Interviewer: What is the target, and where does the binder sit?

Designer: It is coenzyme PQQ synthesis protein D, PqqD, from Synechococcales. The binder is a nanobody, modelled against a largely hydrophobic patch of helices and an adjoining strand, bordered by glutamates. All structures and binding changes here are computed, and none is confirmed by measurement.

Interviewer: The target sequence is: MSFQRLMTSSTKRFKQHHHAVCTELDGEVALFQSKTCDYLVLNETGSAIWKVLKAQPTLPEICKHLQDEYEVAPDECKLSVEAWLEAALEKNVIVVVDD

The starting nanobody is: QVQLVESGGGLVQAGGSLRLSCAASRRDLSFNSMAWFRQAPGKEREFVAKISILRGTTTYGDSVKGRFTISRDKGKNTVYLQMDSLKPEDTAVYYCAADDLGLTWNPSDPYIYWGQGTQVTVSS

In silico complex, binder last:
């Protein structure tokens, strides 16, 4: 893994893509990306991360939220959040905040 | 990729108990949901139980509620299915399944990783 790419992402902020239309069903978020016409269903954990994105957090801030709520080791949390953010960027449902 | 391996199946008399295990090859499953499904010959695959690995939240199929318990061993990427008060109707191949980081492309079938299955046979 390129640790340098992850280090630069530690200061970047992430937000929900404005074209990602969401709905909630039984505690899980479903997303429709209106520009790509892609559908996604987030599980309980992904839905929790999605909701935190309203605050436009950094990766460390997402990890802190999850560690405050759940028993997860810091390194495991960081790796899993990184993988989640990378996949969500690829699916065009989140974006990096321009600054 | 995620590789799932079930174990603990076998032959048991009605009223008996079995404990199934599902071991995952990857360590980064904290953000996944894992589930048990079963399929009897000539029948459609049936949902049995689901657990959110991070939250520990569980859901059960109606036919097994009160008799089966899904649990996790978070440190070992292993989930279990404790099956009590077994009936001949519980005879099936039992499959372990997992989603992909909670980002699934098919909302009607969120599970993309599947084990090979383990046979459970309940004799009367």

Numbering runs sequentially along each chain, without an antibody scheme. What happens with F to R at position 31 and L to V at position 103?

Designer: This variant is predicted to destabilize the complex and has no reliable pose. The binder's F31, in CDR1, lies against the target's T45, I49, L66, S80 and V81, while its L103, in CDR3, covers L42, W84 and A87. A charge and a shorter side chain may both suit these greasy surfaces poorly.

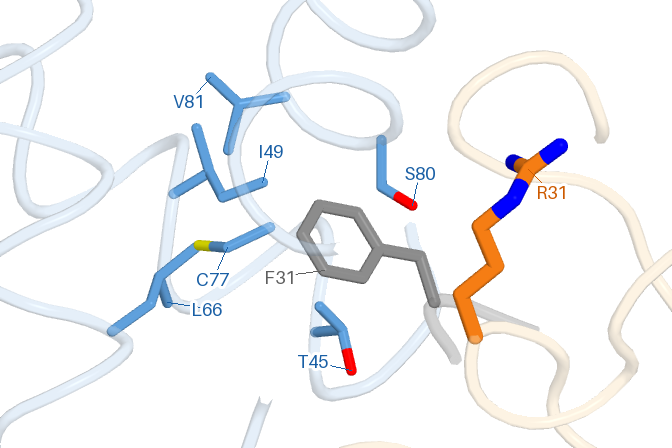
F to R at position 31, overlaid on the earlier pose near I49, L66 and V81, with the old side chain gray, the new orange and target residues blue. Here and below, any dashes link polar atoms that lie close in one sampled model; the description keeps to bonds found in a majority of the models.

Interviewer: And S to A at position 30, in CDR1?

Designer: Affinity is expected to stay about the same. Alanine still touches the target's E76 but cannot keep serine's hydrogen bond to it, so that bond seems dispensable. The start remains the running best.

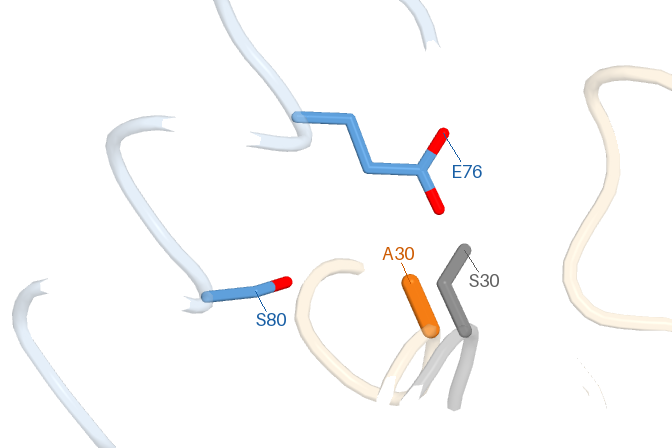
S to A at position 30, beside the target's E76 and S80.

Interviewer: What about L to F at position 54, T to G at 104 and W to S at 105?

Designer: Together they are expected to reduce affinity, and the pose is uncertain. The binder's L54, in CDR2, contacts the target's T45, Y70 and V72. In CDR3, T104 pairs backbones with the target's V41, and W105 covers D38, L40 and K91. A floppier loop and the lost tryptophan could both hurt.

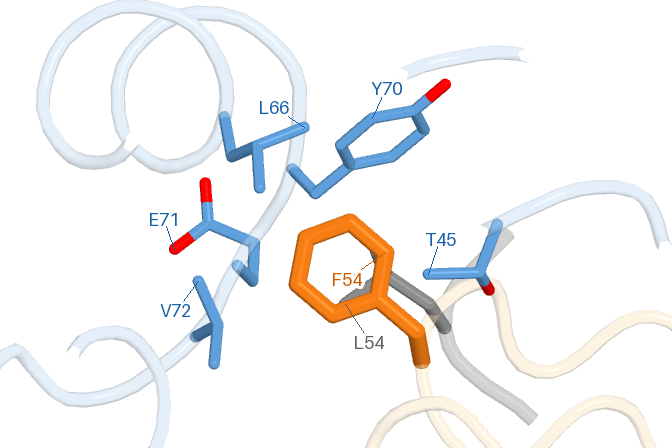
L to F at position 54, near the target's T45, Y70 and V72.

Interviewer: How about R to N at position 27, D to N at 28 and G to L at 102?

Designer: The complex is predicted to be destabilized, with no dependable placement. The CDR1 pair only grazes the target, but the binder's G102 forms a backbone hydrogen bond with the target's N43, where a side chain might not fit.

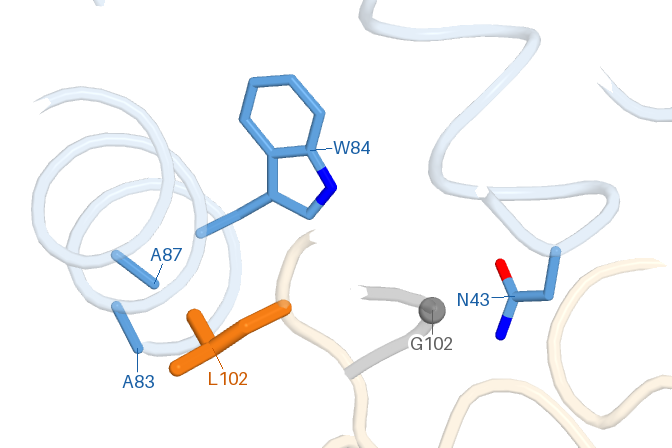
G to L at position 102, overlaid on the earlier pose near the target's N43 and W84.

Interviewer: And L to V at position 101 with L to R at 103?

Designer: Little change in affinity is expected. The binder shifts, and its residue 101 trades the target's A83 for T45, S80 and W84, while R103 leaves the hydrophobic patch and just brushes L40. Gains and losses may cancel, and neither change is kept.

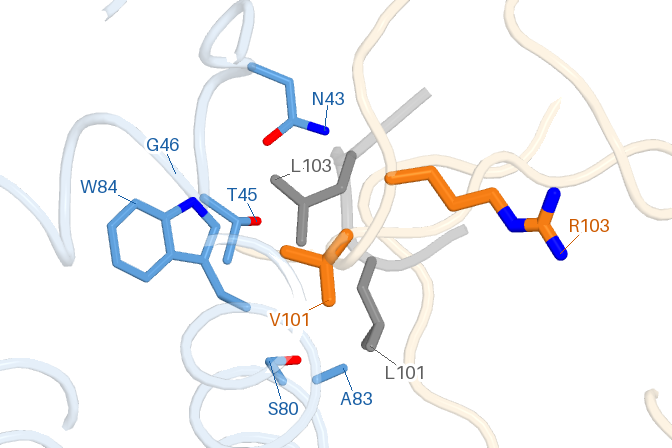
L to V at position 101 and L to R at 103, with the old binder overlaid on the new pose, near the target's T45, S80 and W84.

Interviewer: What of N to D at position 32, G to L at 102 and L to W at 103?

Designer: Reduced affinity is expected, without a trustworthy pose. The binder's N32 only skims the target's N43. Added bulk at 102 and 103 could crowd CDR3 where it meets the target's L42 and N43.

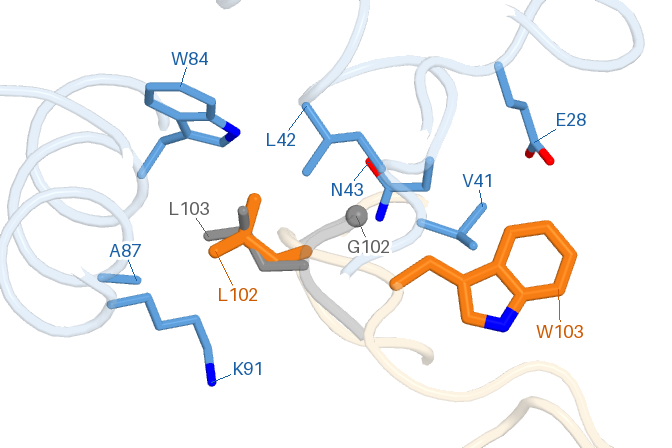
G to L at position 102 and L to W at 103, near the target's L42, N43 and W84.

Interviewer: Suppose we combine D to F at position 28, N to D at 32 and N to S at 106.

Designer: That is predicted to destabilize the complex, leaving its geometry unresolved. These binder residues touch the target lightly or inconsistently, so their contacts don't explain it.

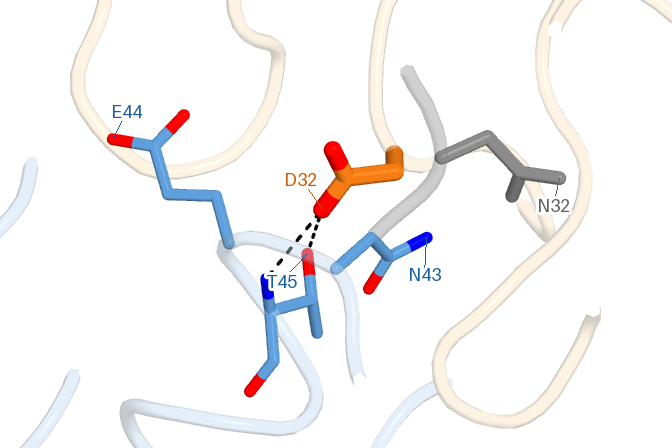
N to D at position 32, beside the target's N43, E44 and T45.

Interviewer: And S to E at position 30, F to L at 31 and T to V at 57?

Designer: These are expected to reduce affinity, and no clear pose emerges. The binder's S30 and T57 hydrogen-bond to the target's E76 and E44, respectively. Glutamate could repel E76, valine lacks the hydroxyl, and leucine removes the ring at 31.

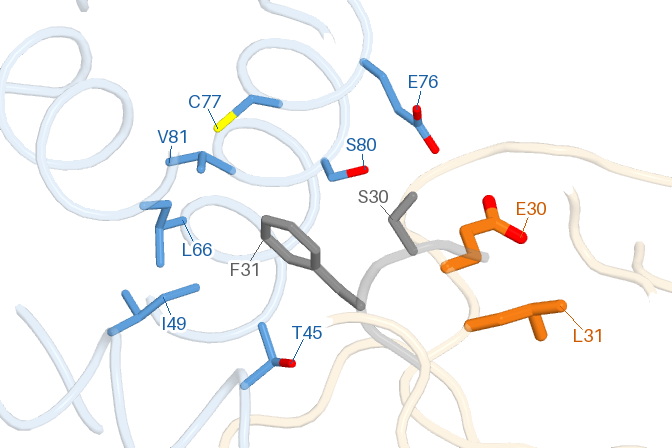
S to E at position 30 and F to L at 31, overlaid on the earlier pose near the target's I49, E76 and V81.

Interviewer: What about G to P at position 102 with T to G at 104?

Designer: The pair is predicted to destabilize the complex, with the pose in doubt. Both original residues bond to the target's backbone, at N43 and V41. Proline lacks an amide hydrogen and glycine adds flexibility, so either might disrupt that pairing.

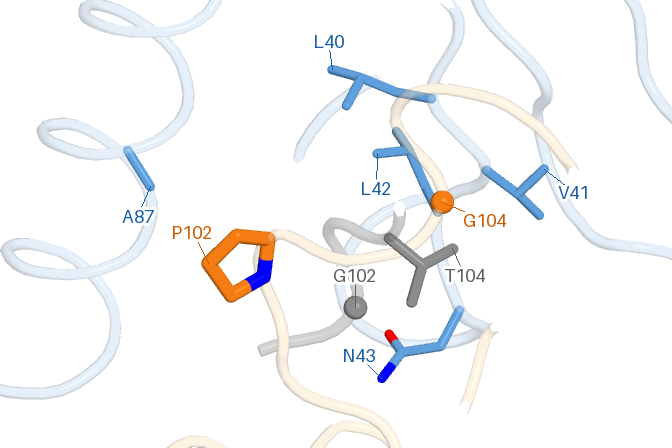
G to P at position 102 and T to G at 104, overlaid on the earlier pose near the target's V41 and N43.

Interviewer: How do F to I at position 31 and S to N at 33 fare?

Designer: Affinity is expected to fall, and the binder cannot be placed reliably. Its S33 hardly reaches the target's N43, while isoleucine may fill F31's hydrophobic site less well.

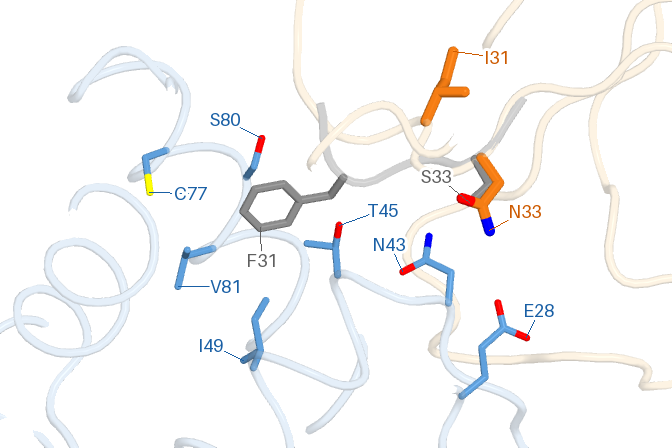
F to I at position 31 and S to N at 33, overlaid on the earlier pose near the target's N43, I49 and V81.

Interviewer: And L to H at position 54 alone?

Designer: It is predicted to destabilize the complex, again without a settled pose. Histidine may be too polar to replace leucine against the target's Y70 and V72.

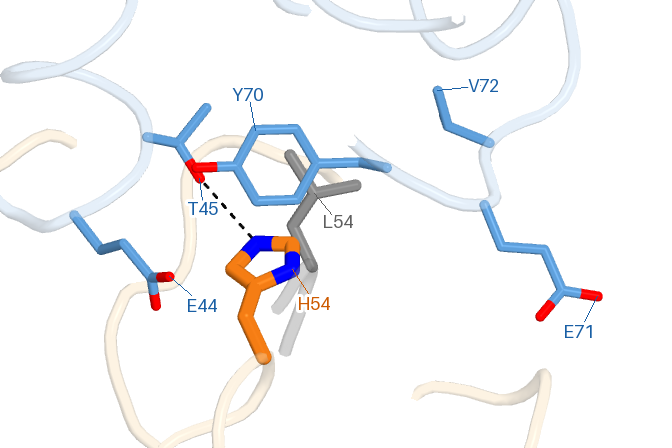
L to H at position 54, near the target's T45, Y70 and V72.

Interviewer: What about F to L at position 31 alone?

Designer: Lower affinity is expected, and the pose is unreliable. Leucine is still hydrophobic, so the starting design probably needs the ring's size or shape against the target's I49, L66 and V81.

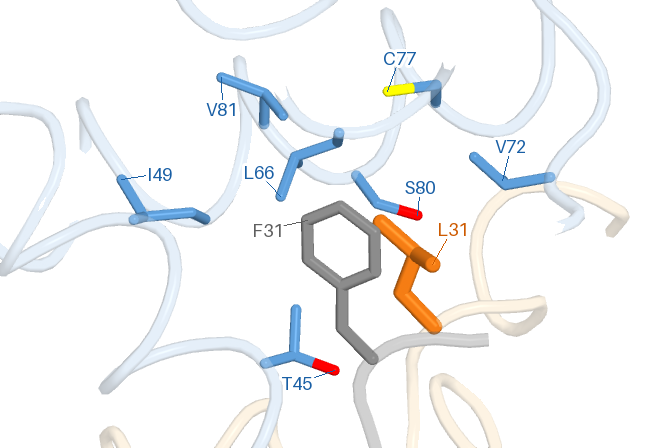
F to L at position 31, near the target's I49, L66 and V81.

Interviewer: And L to W at position 54?

Designer: This change is predicted to stabilize the complex, and it becomes the running best. Tryptophan keeps leucine's contacts, extends to the target's L66 and C77, and forms a backbone hydrogen bond with E71. Its large ring system probably covers surface that smaller residues miss. As the binder shifts, its N32 gains hydrogen bonds to the target's T45, and its F31 leaves T45 and I49.

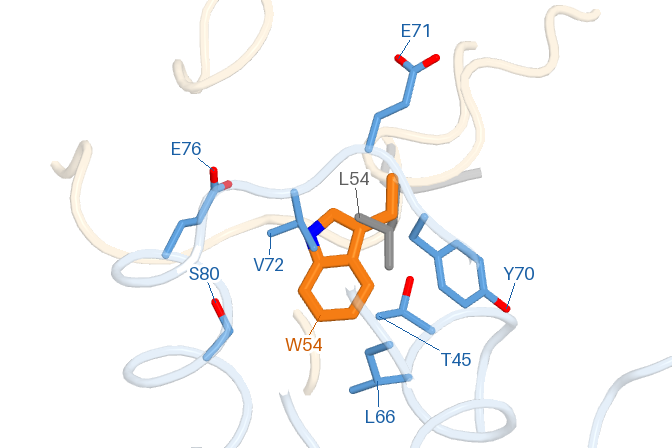
L to W at position 54, among the target's L66, Y70, E71 and V72.

Interviewer: From there, what about N to L at position 32 with R to Q at 55?

Designer: They are expected to enhance affinity greatly, and both carry forward. The binder's L32 keeps contact with the target's T45 but loses the hydrogen bonds. Its Q55 still rests on E44 and Y70, exchanging arginine's salt bridge to E44 and hydrogen bond to Y70 for a bond to T45. The pose moves, letting the binder's K50 pair with the target's E28. The overall fit may improve, but neither change can be credited alone.

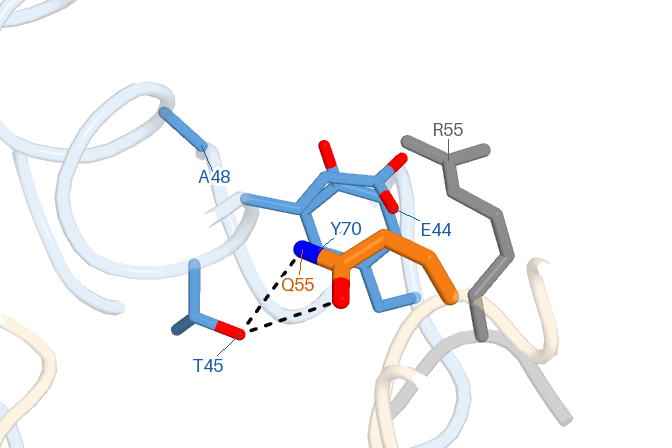
R to Q at position 55, near the target's E44, T45 and Y70.

Interviewer: What about Q to K at position 55, L to F at 101 and L to F at 103?

Designer: This variant is predicted to destabilize the complex severely. The binder's K55 forms a salt bridge with the target's E44 but loses the T45 bond. F101 moves from A83 and A87 to T45, I49, S80 and W84, and F103 stays on L40, L42 and W84. The K50 salt bridge disappears, but the contacts don't clearly explain so large a drop.

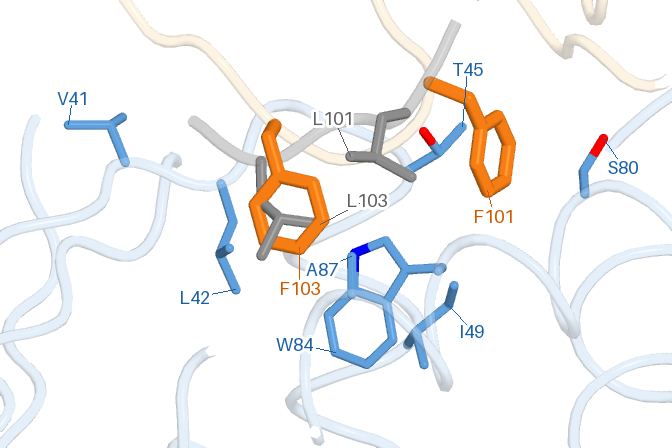
L to F at positions 101 and 103, near the target's L42, I49 and W84.

Interviewer: And L to N at position 29, L to N at 32 and T to S at 104?

Designer: A large reduction in affinity is expected. The binder's N32 regains its bonds to the target's T45, and residue 29 has no steady contact either way. The pose shifts and S104 loses the backbone pairing with the target's V41, a plausible cost.

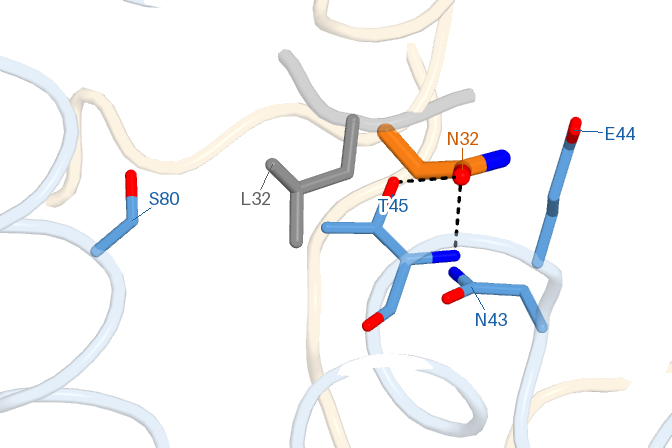
L to N at position 32, beside the target's N43, E44 and T45.

Interviewer: How about L to F at position 103 alone?

Designer: It is expected to reduce affinity sharply. The ring keeps the target's L42, W84 and A88 and adds A87 and K91, but leaves L40. The binder's K50 and W54 lose their bonds to E28 and E76, so the extra bulk may fit poorly with this set of neighbours.

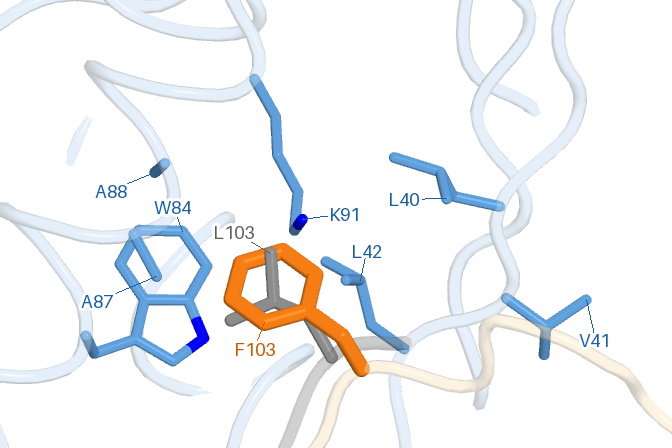
L to F at position 103, near the target's L42, W84 and K91.

Interviewer: And L to N at position 32, L to F at 101 and L to F at 103?

Designer: The combination is predicted to stabilize the complex and becomes the running best. In a shifted pose, the binder's N32 hydrogen-bonds to the target's T45 and the backbone of E44. F101 covers T45, I49, S80 and W84, while F103 covers L40, L42, W84 and A87. The K50 salt bridge goes here too, so it seems inessential. The same rings fared badly alongside L32 and K55, suggesting that they depend on N32, Q55 or both.

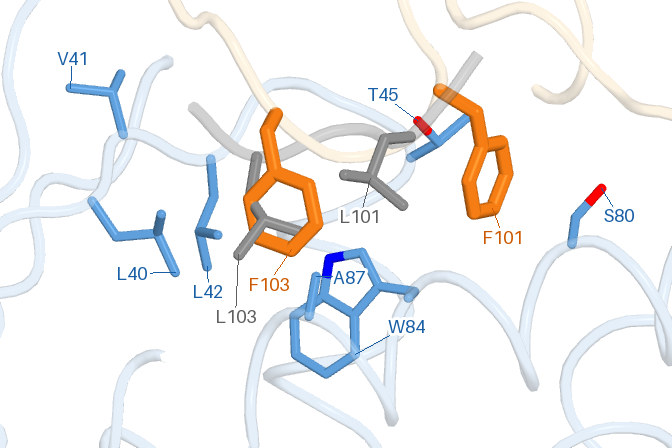
L to F at positions 101 and 103, near the target's L42, T45 and W84.

Interviewer: Which design is best overall?

Designer: That last variant, which has a confidently modelled interface and is expected to enhance affinity greatly over the start. It carries W54, Q55, F101 and F103, with N32 restored.

Its sequence is: QVQLVESGGGLVQAGGSLRLSCAASRRDLSFNSMAWFRQAPGKEREFVAKISIWQGTTTYGDSVKGRFTISRDKGKNTVYLQMDSLKPEDTAVYYCAADDFGFTWNPSDPYIYWGQGTQVTVSS

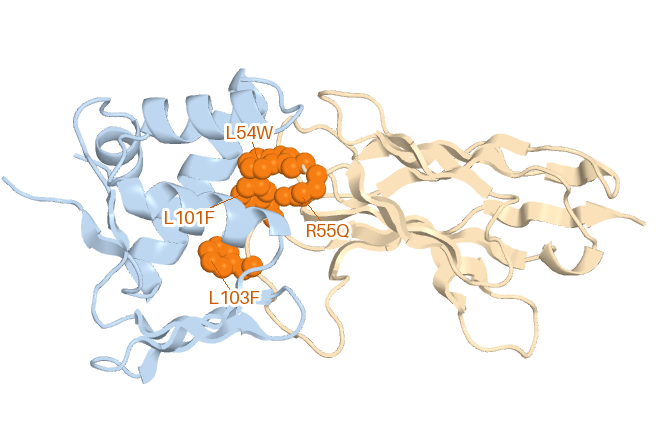
The whole final complex, with the target pale blue, the binder pale orange and side chains that differ from the start as orange spheres.

Interviewer: So what does this target want from a binder?

Designer: The predictions favor tryptophan at binder position 54, against the target's L66, Y70 and V72, and phenylalanines together at 101 and 103, around W84. Those rings do best with neutral, polar N32 and Q55 near the target's E44 and T45. The predictions also favor keeping G102 and T104, whose backbones pair with the target's N43 and V41. They argue against histidine at 54, adding the ring at 103 alone, and replacing F31, although that was only tried in the starting design.